# Side-chain changes in a nanobody against a surface-adhesin protein E-like domain

The target is a surface-adhesin protein E-like domain-containing protein from Burkholderiaceae.

Target sequence: MKKFFLLSILLFLAAQPAFAKWVFISKDGQGNSYFYEDTKVVKDPASDLVSSWQMISYVEQMTAPNGQAVYSVLQDISYFCRPGFESYKQFYIGYYSGIDGGGVPVESEDTRNSNWERVIPDTMSELLFDFFCKKI

Starting nanobody, numbered sequentially rather than by an antibody scheme: EVQLVESGGGLVQPGRSLTLSCAASGSSISNDKMGWYRQAPGKQRELVAAISSSSTYYADSVKGRFTISRDNAKNSIYLQMNSLRPEDTALYYCARISPFNYLAEYWGQGTQVTVSS

This is the structural model for those sequences.
């Protein structure tokens, strides 16, 4: 009697990953890409604030304040959504040597003491403000 | 395409003043964040001052001595440098800066400032 060895169809580990961490918002006029982290949006209606981690991925090499080459930044930004007072503030920035937050941080800064910046009509600041304060 | 041309550098004694100018051509800079970087010999380039439509920034080393300003009619920015010190000796670059951070996106050829006795 011949025994058939059933060669196991071995289960492949279906790599389940990661959530898509960065969600595309828009490009600017220079082709740079803007993203946010959709699982970390914080809305606070009592203070009229929306906070999110945001990424800009640059099509050309940029120069950080310390002089190092940068292709992307990760930023913690809050938007003040109150009509007539539309503004934004950065609380943290990480500068990265690769696109899409790739490579290692080449510089980072706690920017909690930065100024609120006014939203400027017909600019990326208005587009992002409308996205965070009005659309999502 | 924007082109940035710096001028106003020179040799000056400590304690004196200079005004740097940056004329832009090719497009308007009136809504842009703009700034001045400098590079001292043997050092990395550093941001000195920046101006947006709503705020200004100064590095701690120049705060109180340097003033950035804008003239939209001339499509230009300026750096007034008072109480100059030998450590201010550098090649000064005008730059267009990203609206959400302080990355330089484009800059000119620079103008040399030398502060010495």
């Amino acid at each position: 009697m011949k025994k058939f060895f059933l060669l196991s169809i071995l289960l492949f580990l279906a790599a389940q990953p990661a959530f898509a961490k960065w969600v595309f918002i828009s490009k600017d006029g220079q082709g740079n890409s803007y993203f946010y982290e959709d699982t970390k949006v914080v809305k606070d209606p009592a203070s009229d604030l929306v906070s999110s981690w945001q990424m800009i991925s640059y099509v050309e090499q940029m120069t950080a304040p310390n002089g190092q080459a940068v292709y992307s930044v990760l930023q913690d930004i809050s938007y003040f959504c109150r009509p007539g007072f539309e503004s934004y503030k950065q609380f943290y920035i990480g500068y990265y040597s690769g696109i899409d937050g790739g490579g290692v941080p080449v510089e980072s800064e706690d920017t909690r003491n930065s100024n609120w910046e006014r939203v400027i009509p017909d600019t990326m600041s208005e587009l992002l403000f409308d996205f965070f304060c009005k659309k999502i | 395409e924007v082109q940035l041309v710096e001028s106003g550098g020179g040799l000056v004694q400590p304690g004196r003043s200079l005004t740097l100018s940056c004329a832009a051509s090719g497009s308007s800079i009136s809504n842009d964040k703009m700034g001045w970087y400098r590079q001292a010999p043997g050092k990395q380039r550093e941001l000195v001052a920046a101006i947006s439509s709503s705020s200004t920034y100064y590095a701690d080393s120049v705060k109180g001595r340097f003033t950035i300003s804008r003239d939209n009619a001339k499509n230009s920015i300026y750096l007034q440098m008072n109480s100059l010190r030998p450590e201010d000796t550098a090649l000064y670059y005008c730059a267009r800066i990203s609206p959400f951070n302080y990355l330089a996106e484009y800059w000119g050829q620079g103008t040399q400032v030398t502060v010495s006795s």

All structures and all shifts in binding described here are computed predictions, untested by experiment.

## 1. A104H

Binder A104, in CDR3, forms a backbone-to-backbone hydrogen bond with target T63. Histidine here ranks far worse than the starting design, and the complex cannot be modelled reliably. Close backbone pairing may leave too little room for a ring.

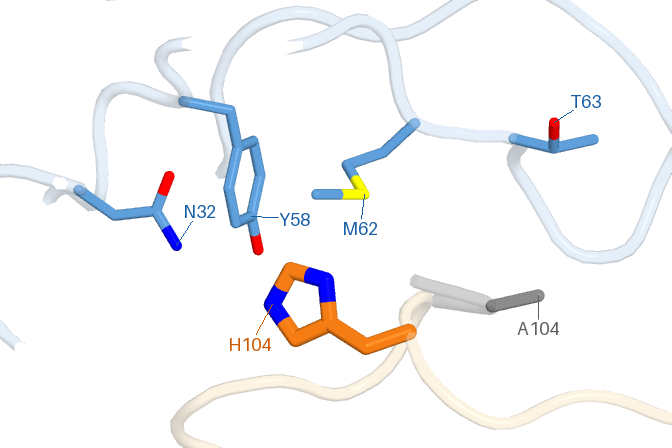
A104H near target M62 and T63, with the old side chain gray, the new one orange and target residues blue. Only one of the repeated predictions is pictured each time, with dashes for its possible hydrogen bonds; the text follows the consensus of the predictions, so the two can differ.

## 2. N101S

In CDR3, N101 hydrogen-bonds to target Y58 and Q75 and rests against I93. Serine is predicted to impair binding greatly, leaving the nanobody's placement uncertain. Although polar, it is probably too short to reach the amide's partners.

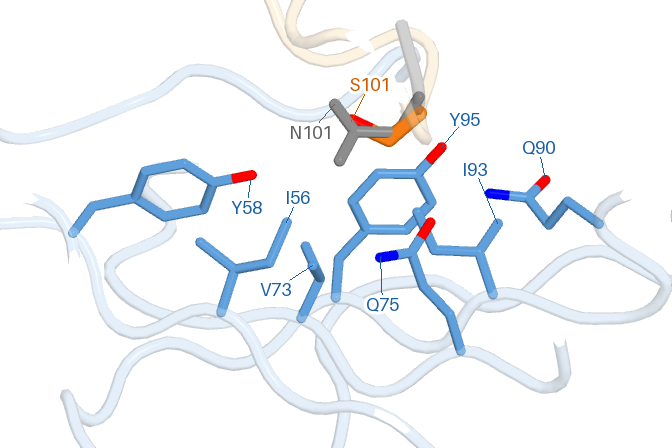
N101S with target Y58, Q75 and I93.

## 3. S52F and N101S

This variant repeats N101S and also replaces CDR2 residue S52, which hydrogen-bonds to target E117. It ranks far worse, with no dependable structure. N101S alone is already strongly disfavored, so the effect of phenylalanine remains unknown.

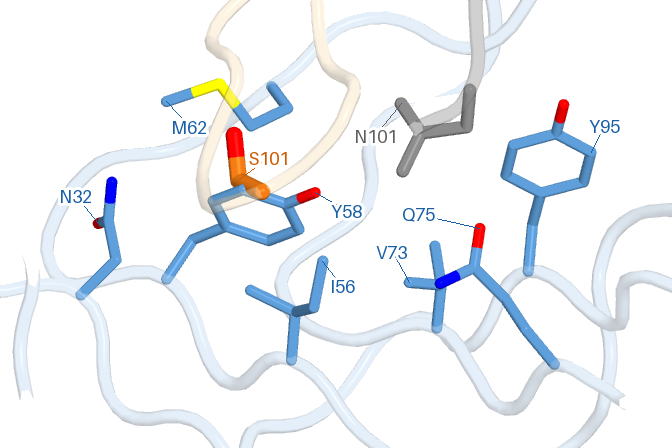
N101S, overlaid on the earlier design's pose, with target Y58 and Q75.

## 4. Y102R

CDR3 residue Y102 only grazes target T63, P65 and Y95. The arginine variant is a poorer predicted binder and has no reliable docking geometry. Tyrosine's light contacts do not readily explain the loss.

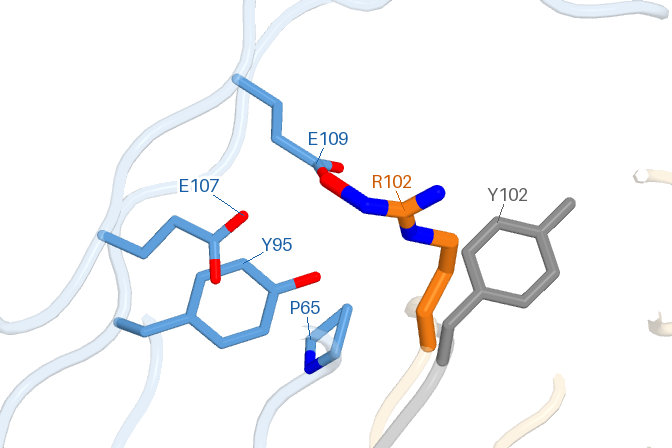
Y102R with target P65, Y95, E107 and E109.

## 5. P99V and L103R

In CDR3, the P99 backbone hydrogen-bonds to target Y88, while L103 nestles among target Y58, M62, A64, V70, V73 and Y95. The calculation strongly disfavors the pair and cannot place the nanobody with confidence. Burying a charge in that nonpolar patch is probably costly, and losing proline may loosen the loop, but neither change is tested alone.

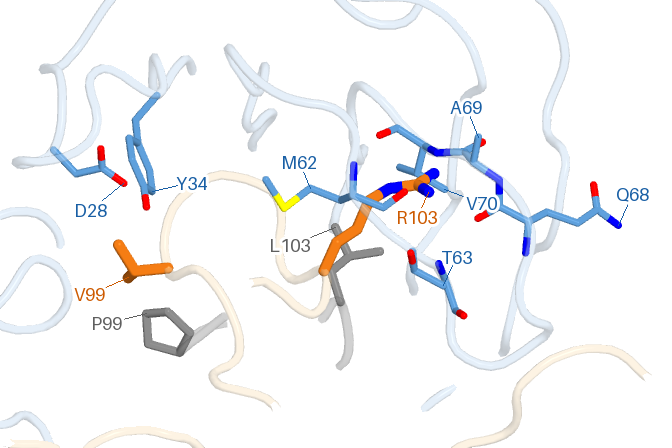
L103R and P99V, overlaid on the earlier design's pose, with target Y34, M62, A64 and V70.

## 6. Y102I

Binder Y102, lightly touching target T63, P65 and Y95, now becomes isoleucine. This ranks far worse and yields no trustworthy complex. Since both charged and aliphatic replacements lose ground, tyrosine may support the loop's shape in a way its target contacts do not reveal.

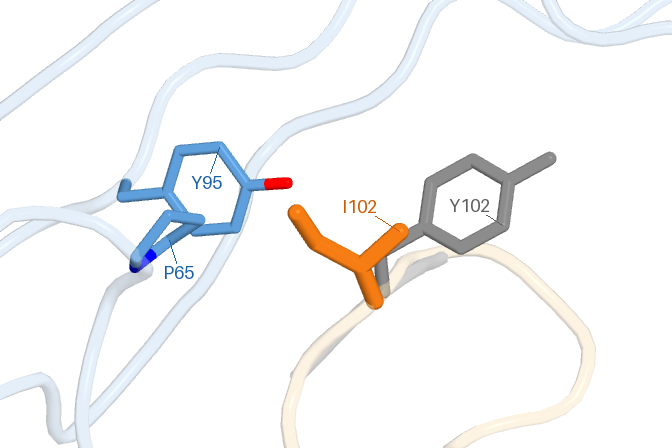
Y102I beside target P65 and Y95.

## 7. F100N

CDR3 residue F100 fills a pocket formed by target strand residues Y34, I56 and Y88 and helix residues M124, S125 and L128. Its backbone hydrogen-bonds to target Q90. Asparagine gives a much poorer predicted binder with an unsettled binding mode. A small polar amide probably cannot replace the ring's hydrophobic packing.

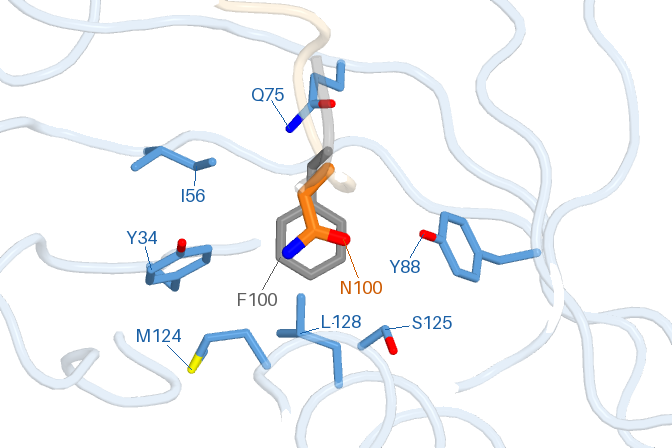
F100N among target Y34, I56, Y88, M124 and L128.

## 8. E105Q

E105, in CDR3, lies against target M62. Glutamine is predicted to improve binding greatly, and this variant replaces the starting design as the current lead.

Q105 keeps the M62 contact, and neighboring binder Y106 gains a hydrogen bond to target Q30. Glutamine has nearly the shape of glutamate without its charge, so it may shed water more easily beside methionine or avoid repulsion from nearby target E60.

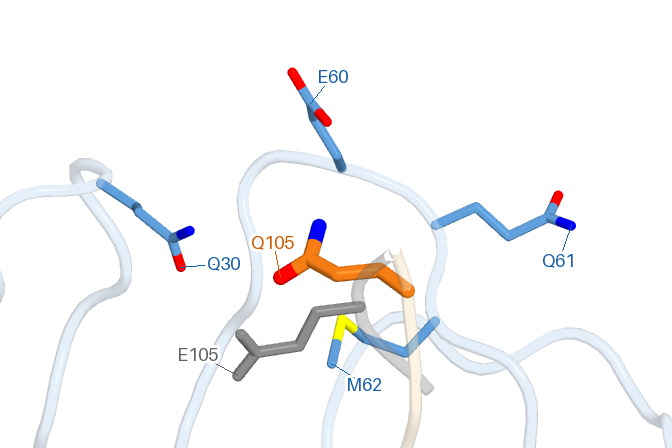
E105Q with target Q30, E60 and M62.

## 9. N31I and N101P

In the current lead, CDR1 residue N31 touches target I120, and binder N101 still bonds to target Y58 and Q75 beside I93. The double change ranks far worse, and no credible arrangement emerges. Proline lacks the bonding amide and could distort CDR3, though N31I may also contribute.

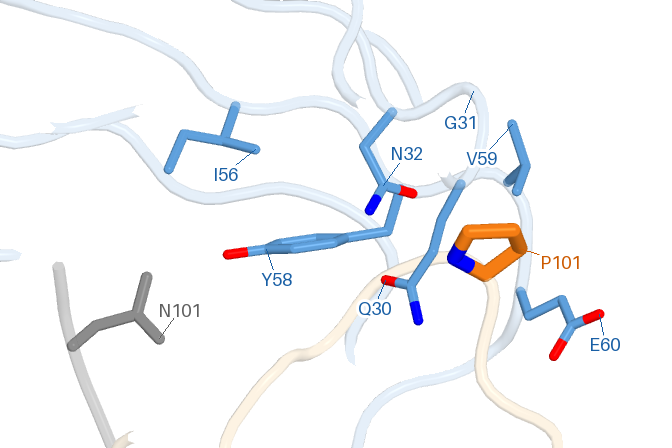
N101P, overlaid on the earlier design's pose, with target I56 and Y58.

## 10. F100L

Binder F100 occupies its pocket, here also touching target I77. Leucine ranks about the same, so the current lead keeps phenylalanine.

L100 retains contact with target I56, Y88 and L128 and the backbone bond to Q90, suggesting that a smaller hydrophobic group suffices. The bond from binder Y106 to target Q30 disappears without an evident net cost.

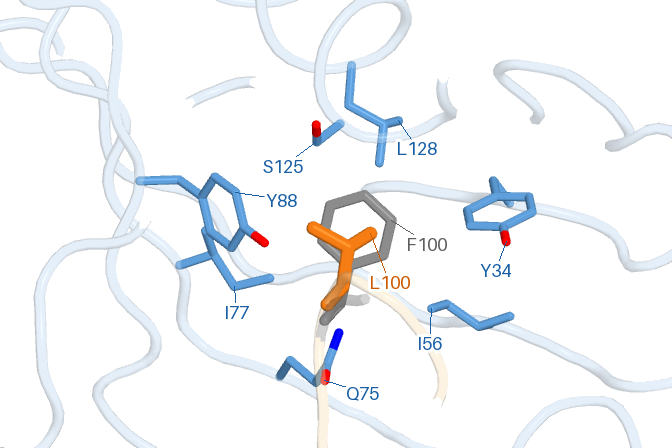
F100L among target I56, I77, Y88 and L128.

## 11. S53V and Y57R

Both positions lie in CDR2, where S53 just brushes target I120 and Y57 has no lasting target contact. The pair ranks better and joins E105Q in the current lead.

V53 now sits against I120, and R57 forms a salt bridge with target E109. Matching a nonpolar side chain to isoleucine and a positive charge to glutamate could each help, but this variant cannot separate them.

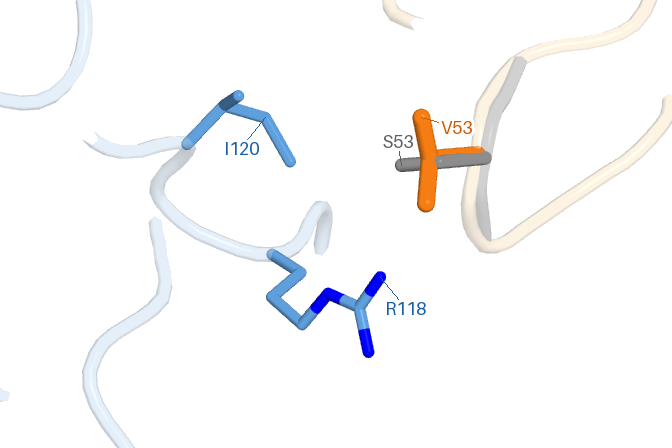
S53V beside target R118 and I120.

## 12. F100L

Leucine again replaces binder F100 between the target's strands and helix, this time with the CDR2 changes present. Predicted binding is essentially unchanged, and the current lead stays. L100 touches target I77, Y88 and L128 and keeps its backbone bond to Q90, further suggesting that aromaticity is optional.

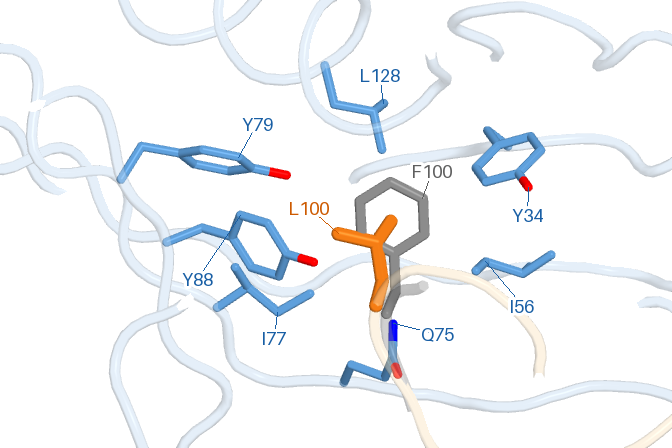
F100L with target I77, Y79, Y88 and L128.

## 13. F100Y

This change adds a hydroxyl to binder F100, whose pocket includes target M124, S125 and L128. It is strongly disfavored by the calculation.

Y100 keeps the ring's contacts and even adds hydrogen bonds to the backbone of target M124 and S125, while binder S54 loses its bond to the target R118 backbone. The contacts alone hardly explain so large a drop. Dehydrating and accommodating the hydroxyl may cost more than its bonds return, consistent with a pocket that accepts leucine but not asparagine.

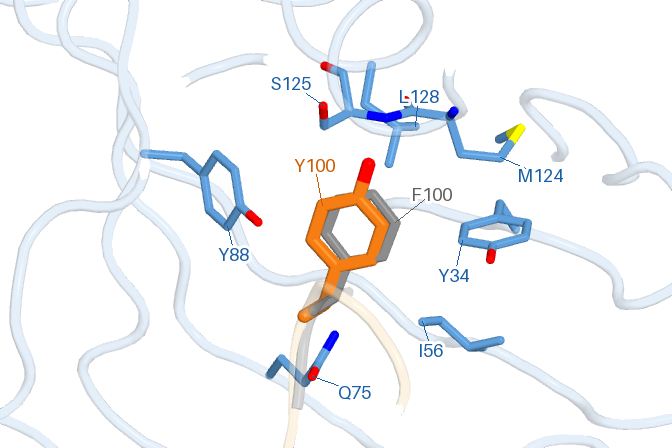
F100Y with target Y34, Y88, M124 and S125.

## 14. S52T and L103Y

Binder S52 bonds to target E117, and binder L103 fills the patch around target M62, V73 and Y95. Enlarging both gives a far poorer predicted binder whose position is unresolved. Tyrosine may overfill the patch, or threonine's methyl may disturb the E117 bond; the effects are confounded.

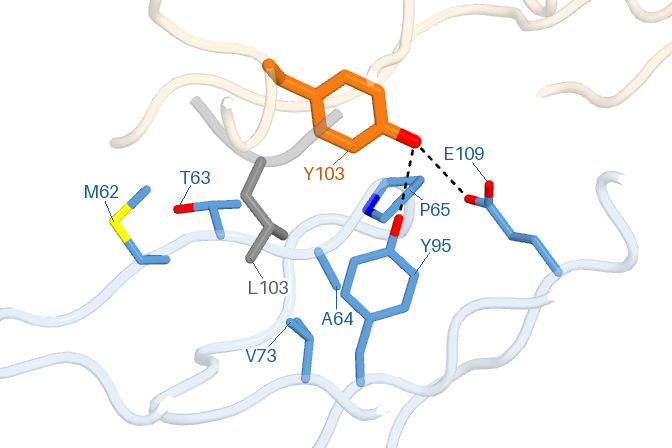
L103Y among target M62, A64, V73 and Y95.

## 15. Y106V

Y106, in CDR3, hydrogen-bonds to target Q30. Valine ranks roughly level with the current lead and is not adopted. It makes no persistent target contact, so the Q30 bond seems dispensable and is unlikely to be the main benefit of E105Q.

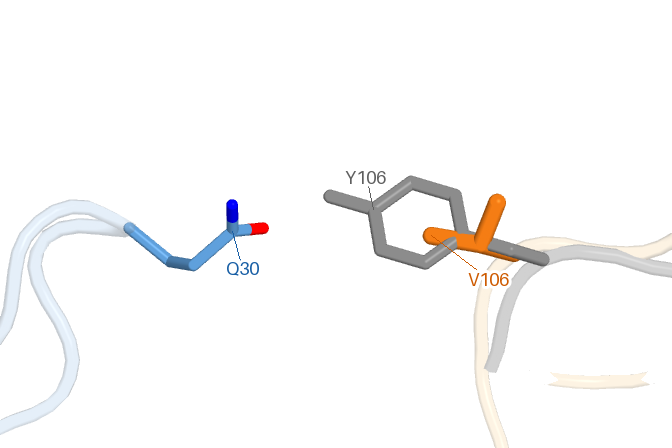
Y106V beside target Q30.

## 16. S55G

CDR2 residue S55 leans on target N115 and hydrogen-bonds to E117. Glycine leaves predicted binding about the same, and serine is retained. G55 loses the bond and only skims N115. Binder S52 may be enough to engage target E117.

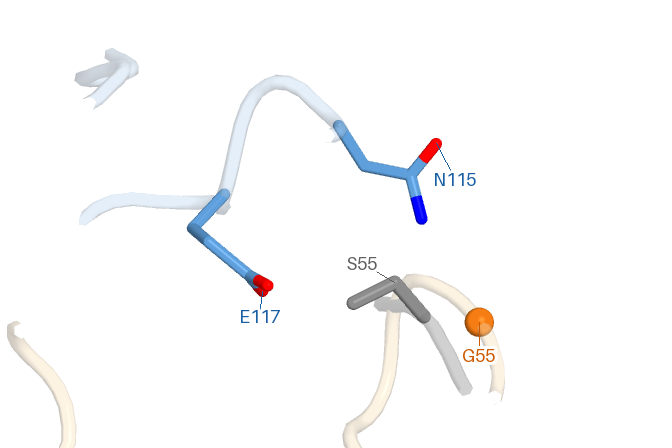
S55G with target N115 and E117.

## 17. N31G and V53S

Binder N31 and V53 both rest against target I120. Trimming one to glycine and returning the other to serine ranks worse than the current lead.

G31 loses steady contact, and S53 only brushes target E117 and I120. Packing around I120 therefore appears useful, although neither position's share is isolated.

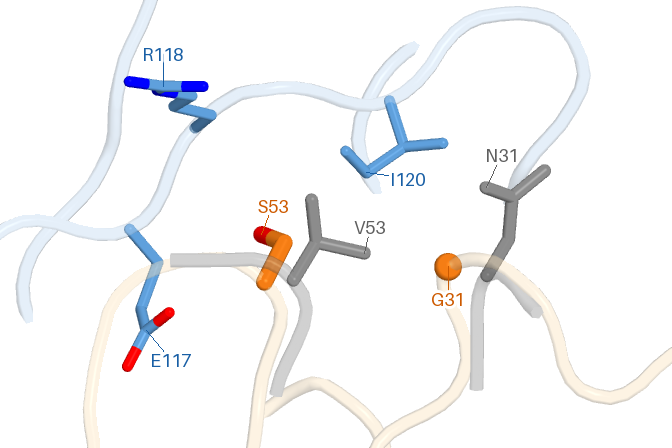
V53S and N31G with target E117, R118 and I120.

## What this target wants from a binder

The best design carries S53V, Y57R and E105Q. It ranks far better than the start, and its interface is modelled with confidence.

Final sequence: EVQLVESGGGLVQPGRSLTLSCAASGSSISNDKMGWYRQAPGKQRELVAAISVSSTRYADSVKGRFTISRDNAKNSIYLQMNSLRPEDTALYYCARISPFNYLAQYWGQGTQVTVSS

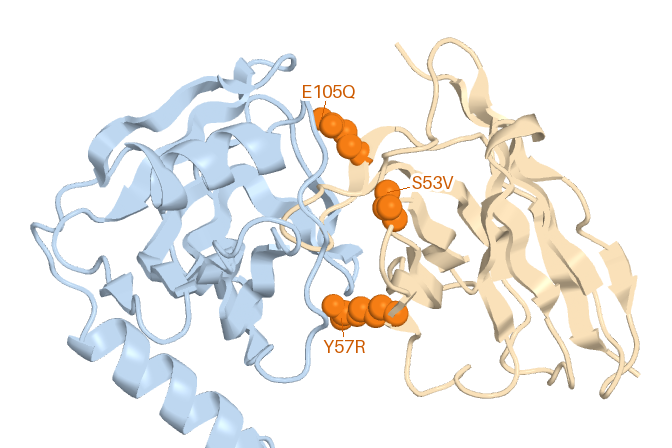
The final complex, with the target pale blue, the binder pale orange and the side chains changed by S53V, Y57R and E105Q as orange spheres.

The predictions favor an interface centered on CDR3. Binder position 100 suits a hydrophobic side chain, phenylalanine or leucine, facing target Y88 and L128. N101 supplies an amide for target Y58 and Q75, and L103 fits the nonpolar patch around target M62 and V73. Tyrosine is preferred at binder 102, small alanine at 104, and neutral glutamine over glutamate at 105.

Around this core, the favored design covers target I120 with N31 and V53, bonds to target E117 through S52, and pairs R57 with target E109. Framework residues Y37, R45, L47 and W107 meet the target between T63 and G67, though their importance is untested. Binder positions 55 and 106 tolerate the smaller residues tried.

The predictions argue against polar groups at binder 100, serine at 101, arginine or isoleucine at 102, and histidine at 104. On evidence from paired changes only, they also discourage proline at 101, charge or extra bulk at 103, and stripping away the packing on target I120.